# Nanobody substitutions against a DUF4286 family protein

The target is a DUF4286 family protein from Bergeyella cardium.

Target sequence: MSILSLTFHCPEAVIKNWEKYFNQQLLQSIQGFKSVHQHIFSEIYSEMINEGKNYNLLLFFSTSSDRDDFLNSELLHLKDTIETIFSGEVMTFATLLNAISSSL

Starting nanobody, numbered sequentially along the chain: EVQLQASGGGLVQAGGSLRLSCAASRSLSELLIFGWYRQAPGKQRELVASITRYGRIYYPDSVKGRFAISRDNAENTVYLQMNSLKPEDTAVYYCNTIDRGADNFWGQGTQVTVSS

Predicted starting complex, target first:
């Protein structure tokens, strides 16, 4: 099981508009990710972060090939969309994970 | 507040073409992203084309090479040219935009029916 972890850092000034975006557009866009068969979207809790908010999106793929195709297509579009809406103020970090064990 | 009016749907035979229009109630220069979506009965709404205010365009593989999105700032209108239409393109088509406040606005749908 191949996993893509996307972490979004949202400075305080953009949190309100980020929450509008994810509720009105991002969550719906995830439904259209054909190679993704499950997702988990979460707010990241950390007592060491006093500014802004962090969010995580886990995307689950059947194969690493499907994940690679996503990285070179839908992910680029998603990053372009976020950059356009937030003028580059929302930072997006991607981490590739290969499951070793899961009870999901 | 942005109002969108989608039009241009209809019945067409497979292999045919249609052009959809989406007229906006505000200048396109005030809007960030424009999208065309479609929804067939019993299916989820899916993106079929988008264009950013900077001209970056995206198509999913299912329509790439057959559909073309464009905009006309003078007419406050975004277009979807649909060529080589297939029965699986049958759906209600919606236009969408996102403004500077990250608010989404949707047009009413226009039906496209492709007969075999």
């Amino acid at each position: 099981m191949s996993i893509l972890s996307l972490t979004f850092h949202c400075p305080e000034a953009v949190i309100k508009n980020w929450e509008k975006y994810f509720n009105q557009q991002l969550l719906q866009s995830i439904q259209g990710f054909k190679s993704v068969h499950q997702h988990i979207f979460s707010e990241i809790y950390s007592e060491m972060i006093n500014e802004g908010k962090n969010y995580n999106l886990l995307l689950f793929f059947s194969t690493s090939s499907d994940r690679d195709d996503f990285l070179n297509s839908e992910l680029l579009h998603l990053k372009d969309t976020i950059e356009t809406i937030f003028s580059g103020e929302v930072m997006t970090f991607a981490t590739l994970l290969n499951a070793i064990s899961s009870s999901l | 507040e942005v109002q969108l009016q989608a039009s241009g749907g209809g019945l067409v035979q497979a292999g045919g073409s249609l052009r959809l229009s989406c007229a906006a109630s505000r200048s396109l220069s005030e809007l960030l992203i424009f999208g065309w979506y479609r929804q067939a009965p019993g299916k989820q709404r899916e993106l079929v084309a988008s264009i950013t205010r900077y001209g970056r365009i995206y198509y999913p593989d299912s329509v790439k090479g057959r559909f073309a999105i464009s905009r006309d700032n003078a007419e406050n209108t975004v277009y979807l040219q649909m060529n080589s239409l297939k029965p699986e393109d049958t759906a209600v088509y919606y236009c969408n935009t996102i403004d500077r406040g990250a608010d989404n606005f949707w047009g009413q749908g226009t039906q496209v029916t492709v007969s075999s």

All structures and effects on binding described here are computed predictions, not measurements.

## Round 1: I33Y

Binder I33, in CDR1, lies against the target's helical residues T81, T84 and I85. With tyrosine in its place, the modelled interface deteriorates, and the starting design stays. Y33 keeps only T81, although binder I98 gains a contact with target Y21. The long ring probably fits this patch less well than the compact isoleucine.

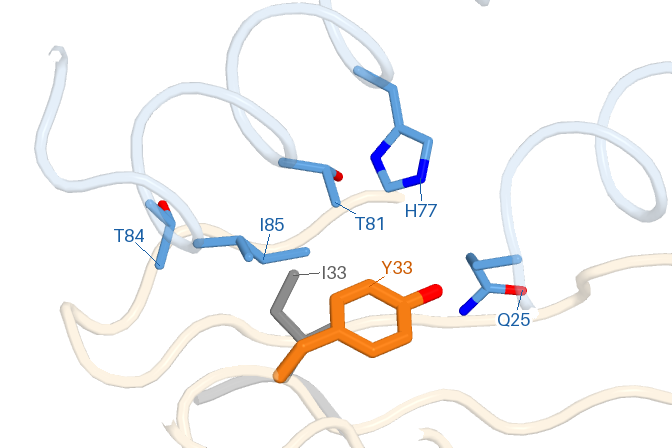
I33Y near target Q25, H77, T81, T84 and I85, with the old side chain in gray, the new one in orange and target residues in blue. Each close-up shows one of several predicted models, with close polar atoms joined by dashes; a bond that most other predictions lack is treated as absent in the text.

## Round 2: T52F

In CDR2, binder T52 touches only target T84. The predicted effect of phenylalanine is positive, and T52F is carried forward. F52 spreads across target H77, D80, T81 and T84, while binder S50 gains contact with H77 and binder Y54 loses T84. A broad, nonpolar ring seems to cover a stretch of helix that threonine is too short to span.

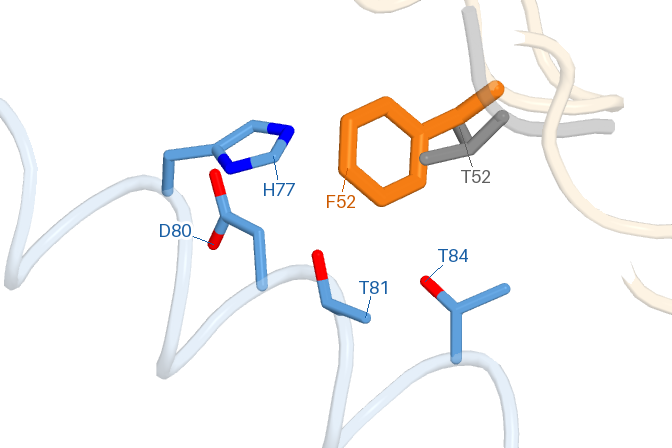
T52F with target H77, D80, T81 and T84.

## Round 3: Y58F

Binder Y58, also in CDR2, rests against target H77. Removing its hydroxyl leaves the modelled interface about as good as before, and Y58 stays. F58 still meets H77 and also reaches target S73, suggesting that the ring supplies the contact and the hydroxyl adds little.

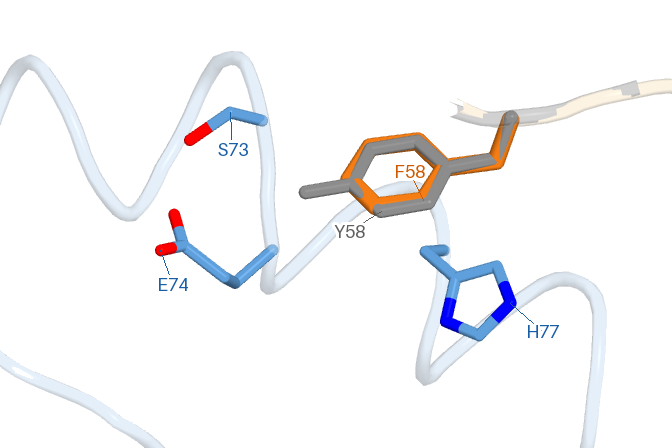
Y58F beside target S73, E74 and H77.

## Round 4: F52E

Glutamate replaces the binder ring that covers target H77, D80, T81 and T84. The variant is far less likely to bind, by the model, and F52 is retained. The prediction finds no reliable placement for the nanobody, so new contacts cannot be read. Losing the ring and bringing a negative charge near target D80 are both plausible causes.

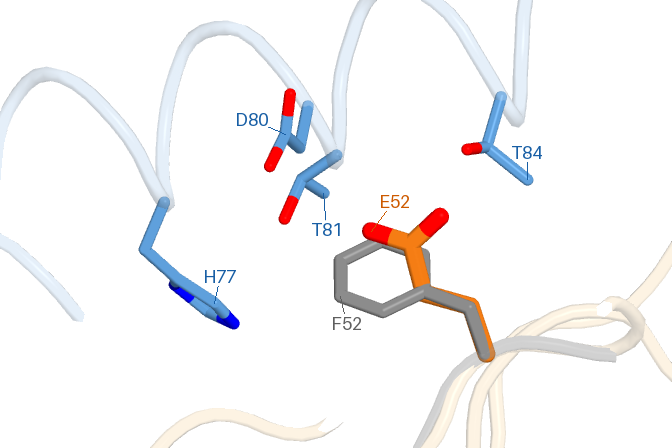
F52E, laid onto the earlier design's pose, with target H77, D80, T81 and T84.

## Round 5: L31F+Y54S+G101D

Binder L31 in CDR1 and Y54 in CDR2 have no consistent contact with the target, while G101 in CDR3 makes a backbone hydrogen bond to target K20. The modelled interface improves, and all three substitutions join T52F in the best design so far.

F31 and S54 also lack consistent contacts, and D101 keeps the backbone bond, so the contacts do not explain the gain. An aspartate near a lysine could be electrostatically helpful, but no salt bridge appears and no substitution can be credited alone.

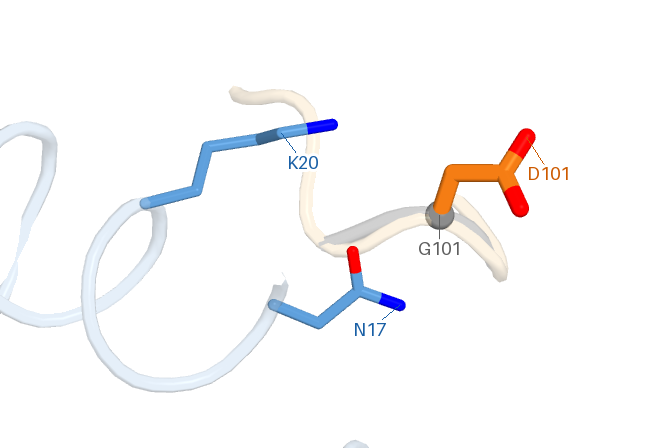
G101D near target N17 and K20.

## Round 6: F52Y

This substitution adds a hydroxyl to binder F52, which sits over target H77, D80, T81 and T84. The result is inferior by the score, so phenylalanine stays. Y52 covers the same residues and forms hydrogen bonds to H77 and T81, but binder S50 no longer lies against H77. The new bonds may not repay the cost of taking the hydroxyl out of water and disturbing a neighbor.

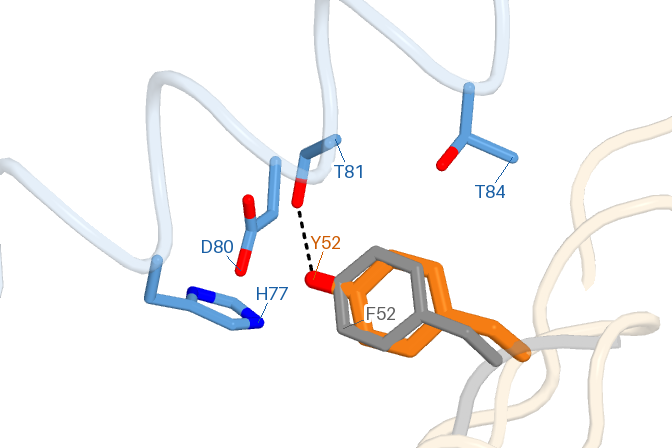
F52Y against target H77, D80, T81 and T84.

## Round 7: F52R+A102G

Binder F52 spans the target helix from H77 to T84, and A102 in CDR3 touches target N17. The predicted effect of changing both is strongly negative, and neither substitution is kept. The model cannot settle on a bound arrangement. Arginine might in principle pair with target D80, but it gives up the aromatic ring, and glycine may loosen CDR3. Their effects cannot be separated.

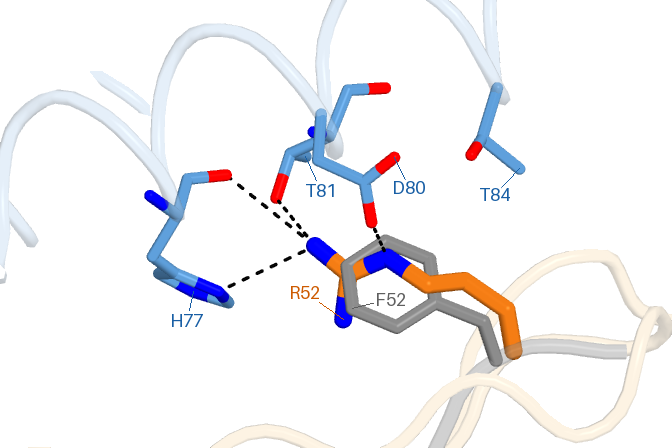
F52R with target H77, D80, T81 and T84.

## Round 8: Y58F

Binder Y58 still leans on target H77, and phenylalanine is now tried in the design that carries round 5's substitutions. By the score, the two are roughly equal, and Y58 remains. As in round 3, F58 touches target S73 and H77, which supports the idea that either ring serves here.

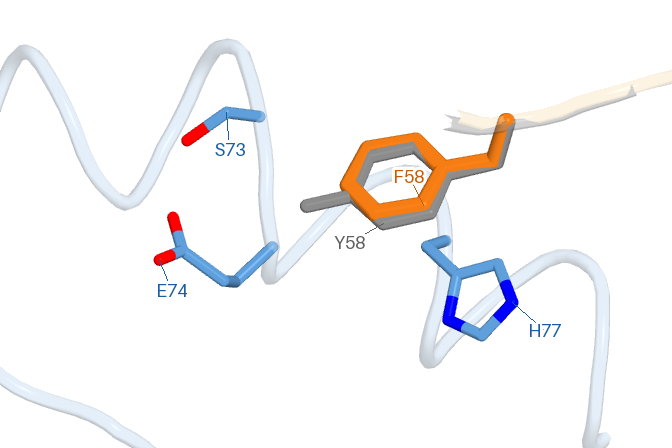
Y58F alongside target S73, E74 and H77.

## Round 9: I33E

A charged side chain replaces binder I33, which contacts target T81, T84 and I85. The predicted effect is about neutral, and I33 is retained. E33 trades those close contacts for hydrogen bonds to target H77 and T81, while binder S50 loses its contact with H77. The polar bonds apparently offset the lost packing. This position need not be hydrophobic, then, and tyrosine's problem in round 1 may have been its bulk.

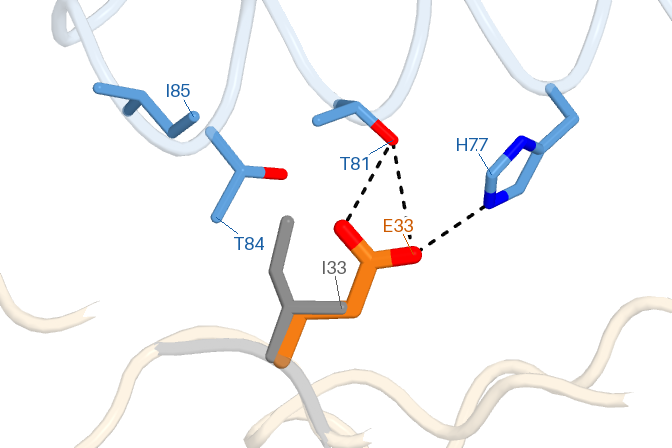
I33E among target H77, T81, T84 and I85.

## Round 10: R53I+N104S

Binder R53 in CDR2 has no lasting target contact. N104 in CDR3 lies against target Q24, bonds to it through the backbone and also hydrogen-bonds to target Q25. The double variant is more likely to bind, by the model, and becomes the best design so far.

S104 preserves the asparagine's interactions, and I53 just grazes target T84. Nearby, binder D103 gains a hydrogen bond to Q24, and binder R56 settles against target D80. The smaller serine may let CDR3 seat more closely, though either substitution could be responsible for the gain.

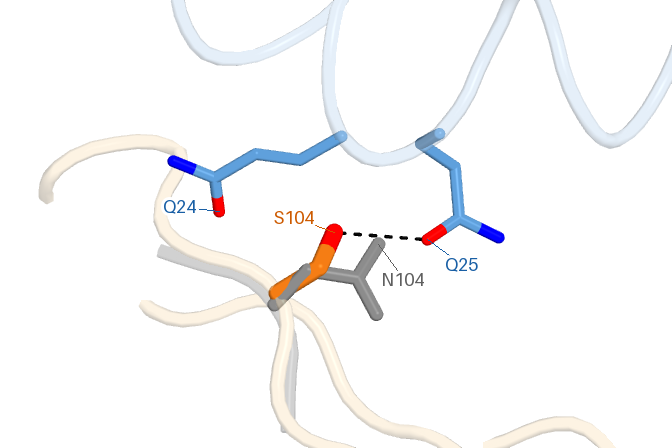
N104S with target Q24 and Q25.

## Round 11: S50Y+D101K+A102Q

Binder S50 in CDR2 now both touches and hydrogen-bonds to target H77. D101 bonds through its backbone to target K20, and A102 meets target N17. With all three replaced, the modelled interface deteriorates sharply, and the set is dropped. No dependable pose emerges. Tyrosine and glutamine may crowd places held by small residues, and lysine could be repelled by K20, but the cause is not isolated.

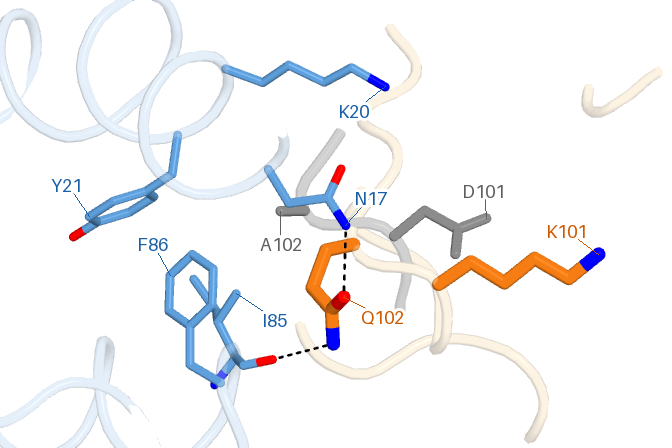
A102Q and D101K near target N17, K20, Y21, I85 and F86.

## Round 12: F52L+N96P+I98T

Binder F52 covers target H77, D80, T81 and T84. In CDR3, N96 hydrogen-bonds to target Q25, and I98 lies against Q25 and I85. This combination is far inferior by the score and is discarded.

L52 retains only D80, P96 merely brushes Q25, and T98 keeps only I85. Binder I33 loses T84, and binder L47 and S50 lose interactions with H77. New hydrogen bonds from framework Y37 to target S29 and from framework W106 to the target Q24 backbone do not compensate. Contact thins along both target helices, which probably explains the large drop.

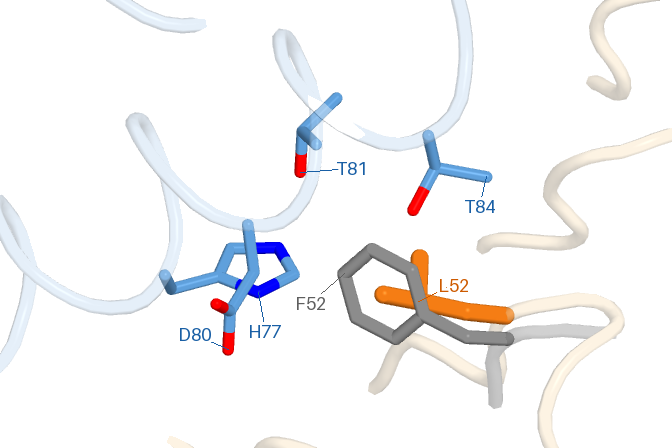
F52L over target H77, D80, T81 and T84.

## Round 13: F52T+I98L

Binder F52, lying across target H77 to T84, returns to threonine, while I98, touching target Q25 and I85, becomes leucine. The model rates this variant much less likely to bind, so both are rejected. L98 keeps the same partners, but T52 reaches only T84. Binder S50 loses its hold on H77, and binder L32 loses T84. Round 2 points to the missing ring as one cause, though leucine's different branching may also cost something.

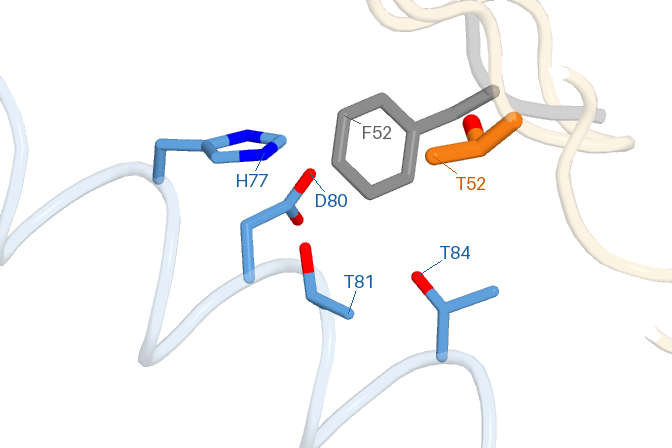
F52T with target H77, D80, T81 and T84.

## Round 14: L32I+S50H

Binder L32 in CDR1 rests on target T84 and I85, and S50 touches and bonds to target H77. The predicted effect is strongly negative, leaving the best design so far unchanged. Both new residues keep their predecessors' interactions, but framework L47 loses H77 and binder D103 loses its bond to target Q24. A bulkier residue at 50 may shift the nanobody, yet these contact changes only partly account for so large a drop.

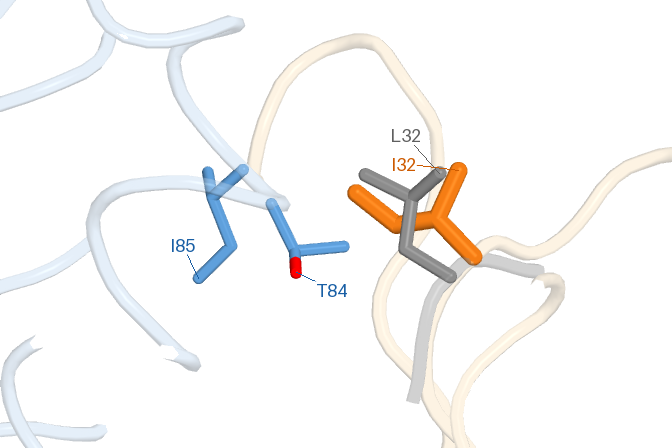
L32I beside target T84 and I85.

## Round 15: L32R+F52M+N96D

Binder L32 contacts target T84 and I85, F52 covers the helix from H77 to T84, and N96 bonds to target Q25. The modelled interface deteriorates, and none of the three is carried forward.

R32 gives up I85 but stays against T84, hydrogen-bonding to its backbone and to target S87. D96 keeps the Q25 bond, and binder A102 and S104 gain contacts with target F86 and Q25, respectively. However, M52 misses H77, binder S50 no longer lies against it, and binder D103 loses its Q24 bond. Reduced coverage of H77 and I85 may outweigh the additions.

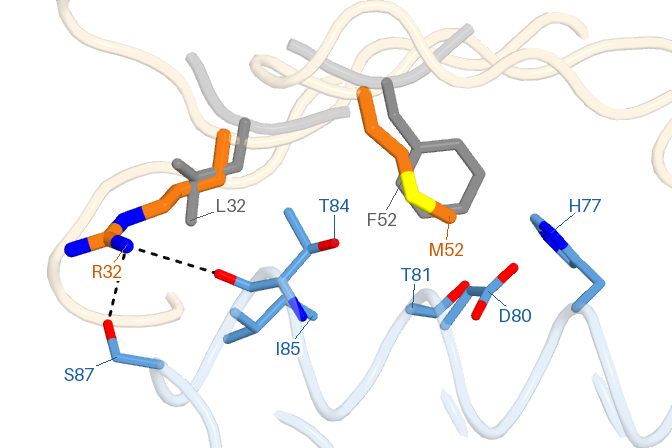
F52M and L32R with target H77, D80, T81, T84, I85 and S87.

## Round 16: F52T+D101G+S104N

Three binder positions return to their starting residues: F52 over target H77 to T84, D101 at target K20, and S104 at target Q24 and Q25. The variant is inferior by the score, so the reversions are not adopted. G101 and N104 preserve their positions' interactions, whereas T52 touches only T84. Binder S50's contact with H77 and binder D103's bond to Q24 both disappear. This fits the value of the ring seen in round 2, although the other reversions may contribute.

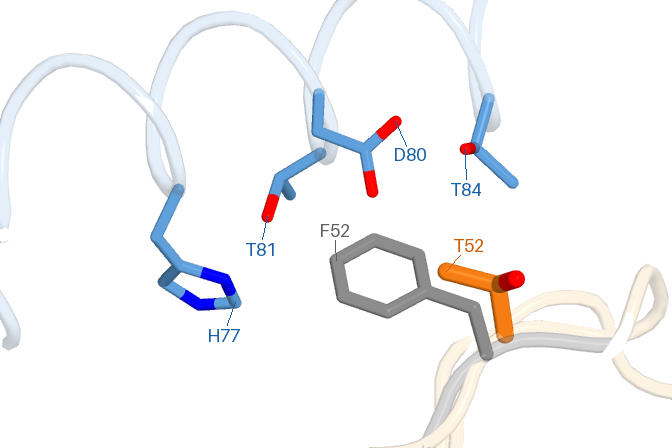
F52T near target H77, D80, T81 and T84.

## Round 17: S50Y+D103A

Binder S50 sits against target H77 and bonds to it. D103 in CDR3 forms a salt bridge with target K20 and a hydrogen bond with target Q24. By the model, binding becomes far less likely, and the pair is set aside.

Y50 still touches H77 but bonds to target Q25 instead, and A103 only skims K20 and Q24. Binder R56 no longer lies against target D80, while binder A102 and S104 pick up target F86 and Q25, respectively. The lost salt bridge and crowding at 50 are both likely contributors.

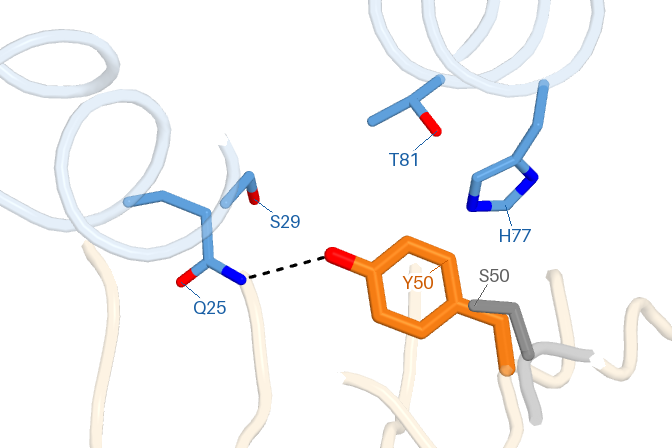
S50Y among target Q25, S29, H77 and T81.

## Round 18: N96S+S104G

Binder N96 and S104 each hydrogen-bond to target Q25, and S104 also touches target Q24 and bonds to it through the backbone. Shortening both has a negative predicted effect, so N96 and S104 stay. S96 has no consistent target contact, and G104 keeps only the backbone bond. Framework Y37 loses its bond to Q25, and binder D103 its bond to Q24. The polar network around these glutamines seems to need side chains long enough to reach them.

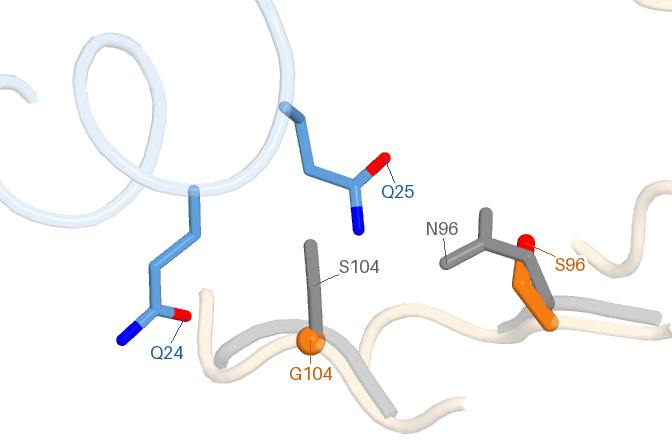
S104G and N96S with target Q24 and Q25.

## Round 19: F52Y+D101Y+S104I

Binder F52 covers target H77, D80, T81 and T84, D101 bonds through its backbone to target K20, and S104 bonds to target Q24 and Q25. The modelled interface deteriorates greatly, and the substitutions are not kept.

Y52 adds hydrogen bonds to H77 and T81, and binder S50 again loses its close contact with H77. Y101 retains the backbone bond. I104 touches both glutamines but bonds to neither, and binder D103 also loses its Q24 bond. F52Y was unfavorable alone, and the weakened polar network or the charge removed at 101 may deepen the loss.

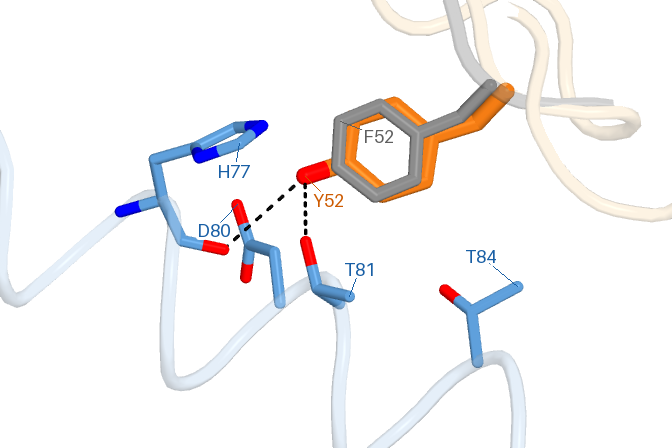
F52Y with target H77, D80, T81 and T84.

## The best design and what the target favors

The best design overall comes from round 10 and carries L31F+T52F+R53I+Y54S+G101D+N104S. It is far superior to the start by the score, and its interface is predicted with confidence.

Final sequence: EVQLQASGGGLVQAGGSLRLSCAASRSLSEFLIFGWYRQAPGKQRELVASIFISGRIYYPDSVKGRFAISRDNAENTVYLQMNSLKPEDTAVYYCNTIDRDADSFWGQGTQVTVSS

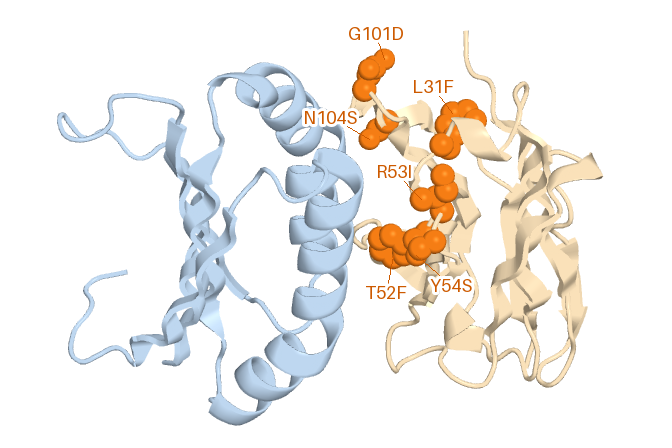
The final complex, with the target in pale blue, the binder in pale orange and the side chains that differ from the start as orange spheres.

Along the target helix bearing H77, D80, T81, T84 and I85, the predictions favor broad, mostly nonpolar coverage. Phenylalanine at binder 52 has the clearest support, and even tyrosine does less well. Around it, the best design uses a small serine at 50, a tyrosine at 58 for which phenylalanine serves equally, and R56 to pair with target D80. Aliphatic side chains at binder 32, 33 and 98 cover target I85 and its surroundings, though 33 also tolerates glutamate.

At target K20, Q24 and Q25, the predictions favor polar partners: an acidic residue at binder 103 and hydrogen-bonding side chains at 96 and 104. These preferences are less certain, since they come from combined substitutions. The framework also takes part, with binder Y37 bonding to target Q25, E46 pairing with target K34 and L47 touching target H77, though none is varied here.

The predictions argue against replacing F52, especially with a charged residue, and against tyrosine at binder 33. More tentatively, they disfavor bulky residues at binder 50 and substitutions that strip CDR3 of its salt bridge to target K20 or its hydrogen bonds to target Q24 and Q25.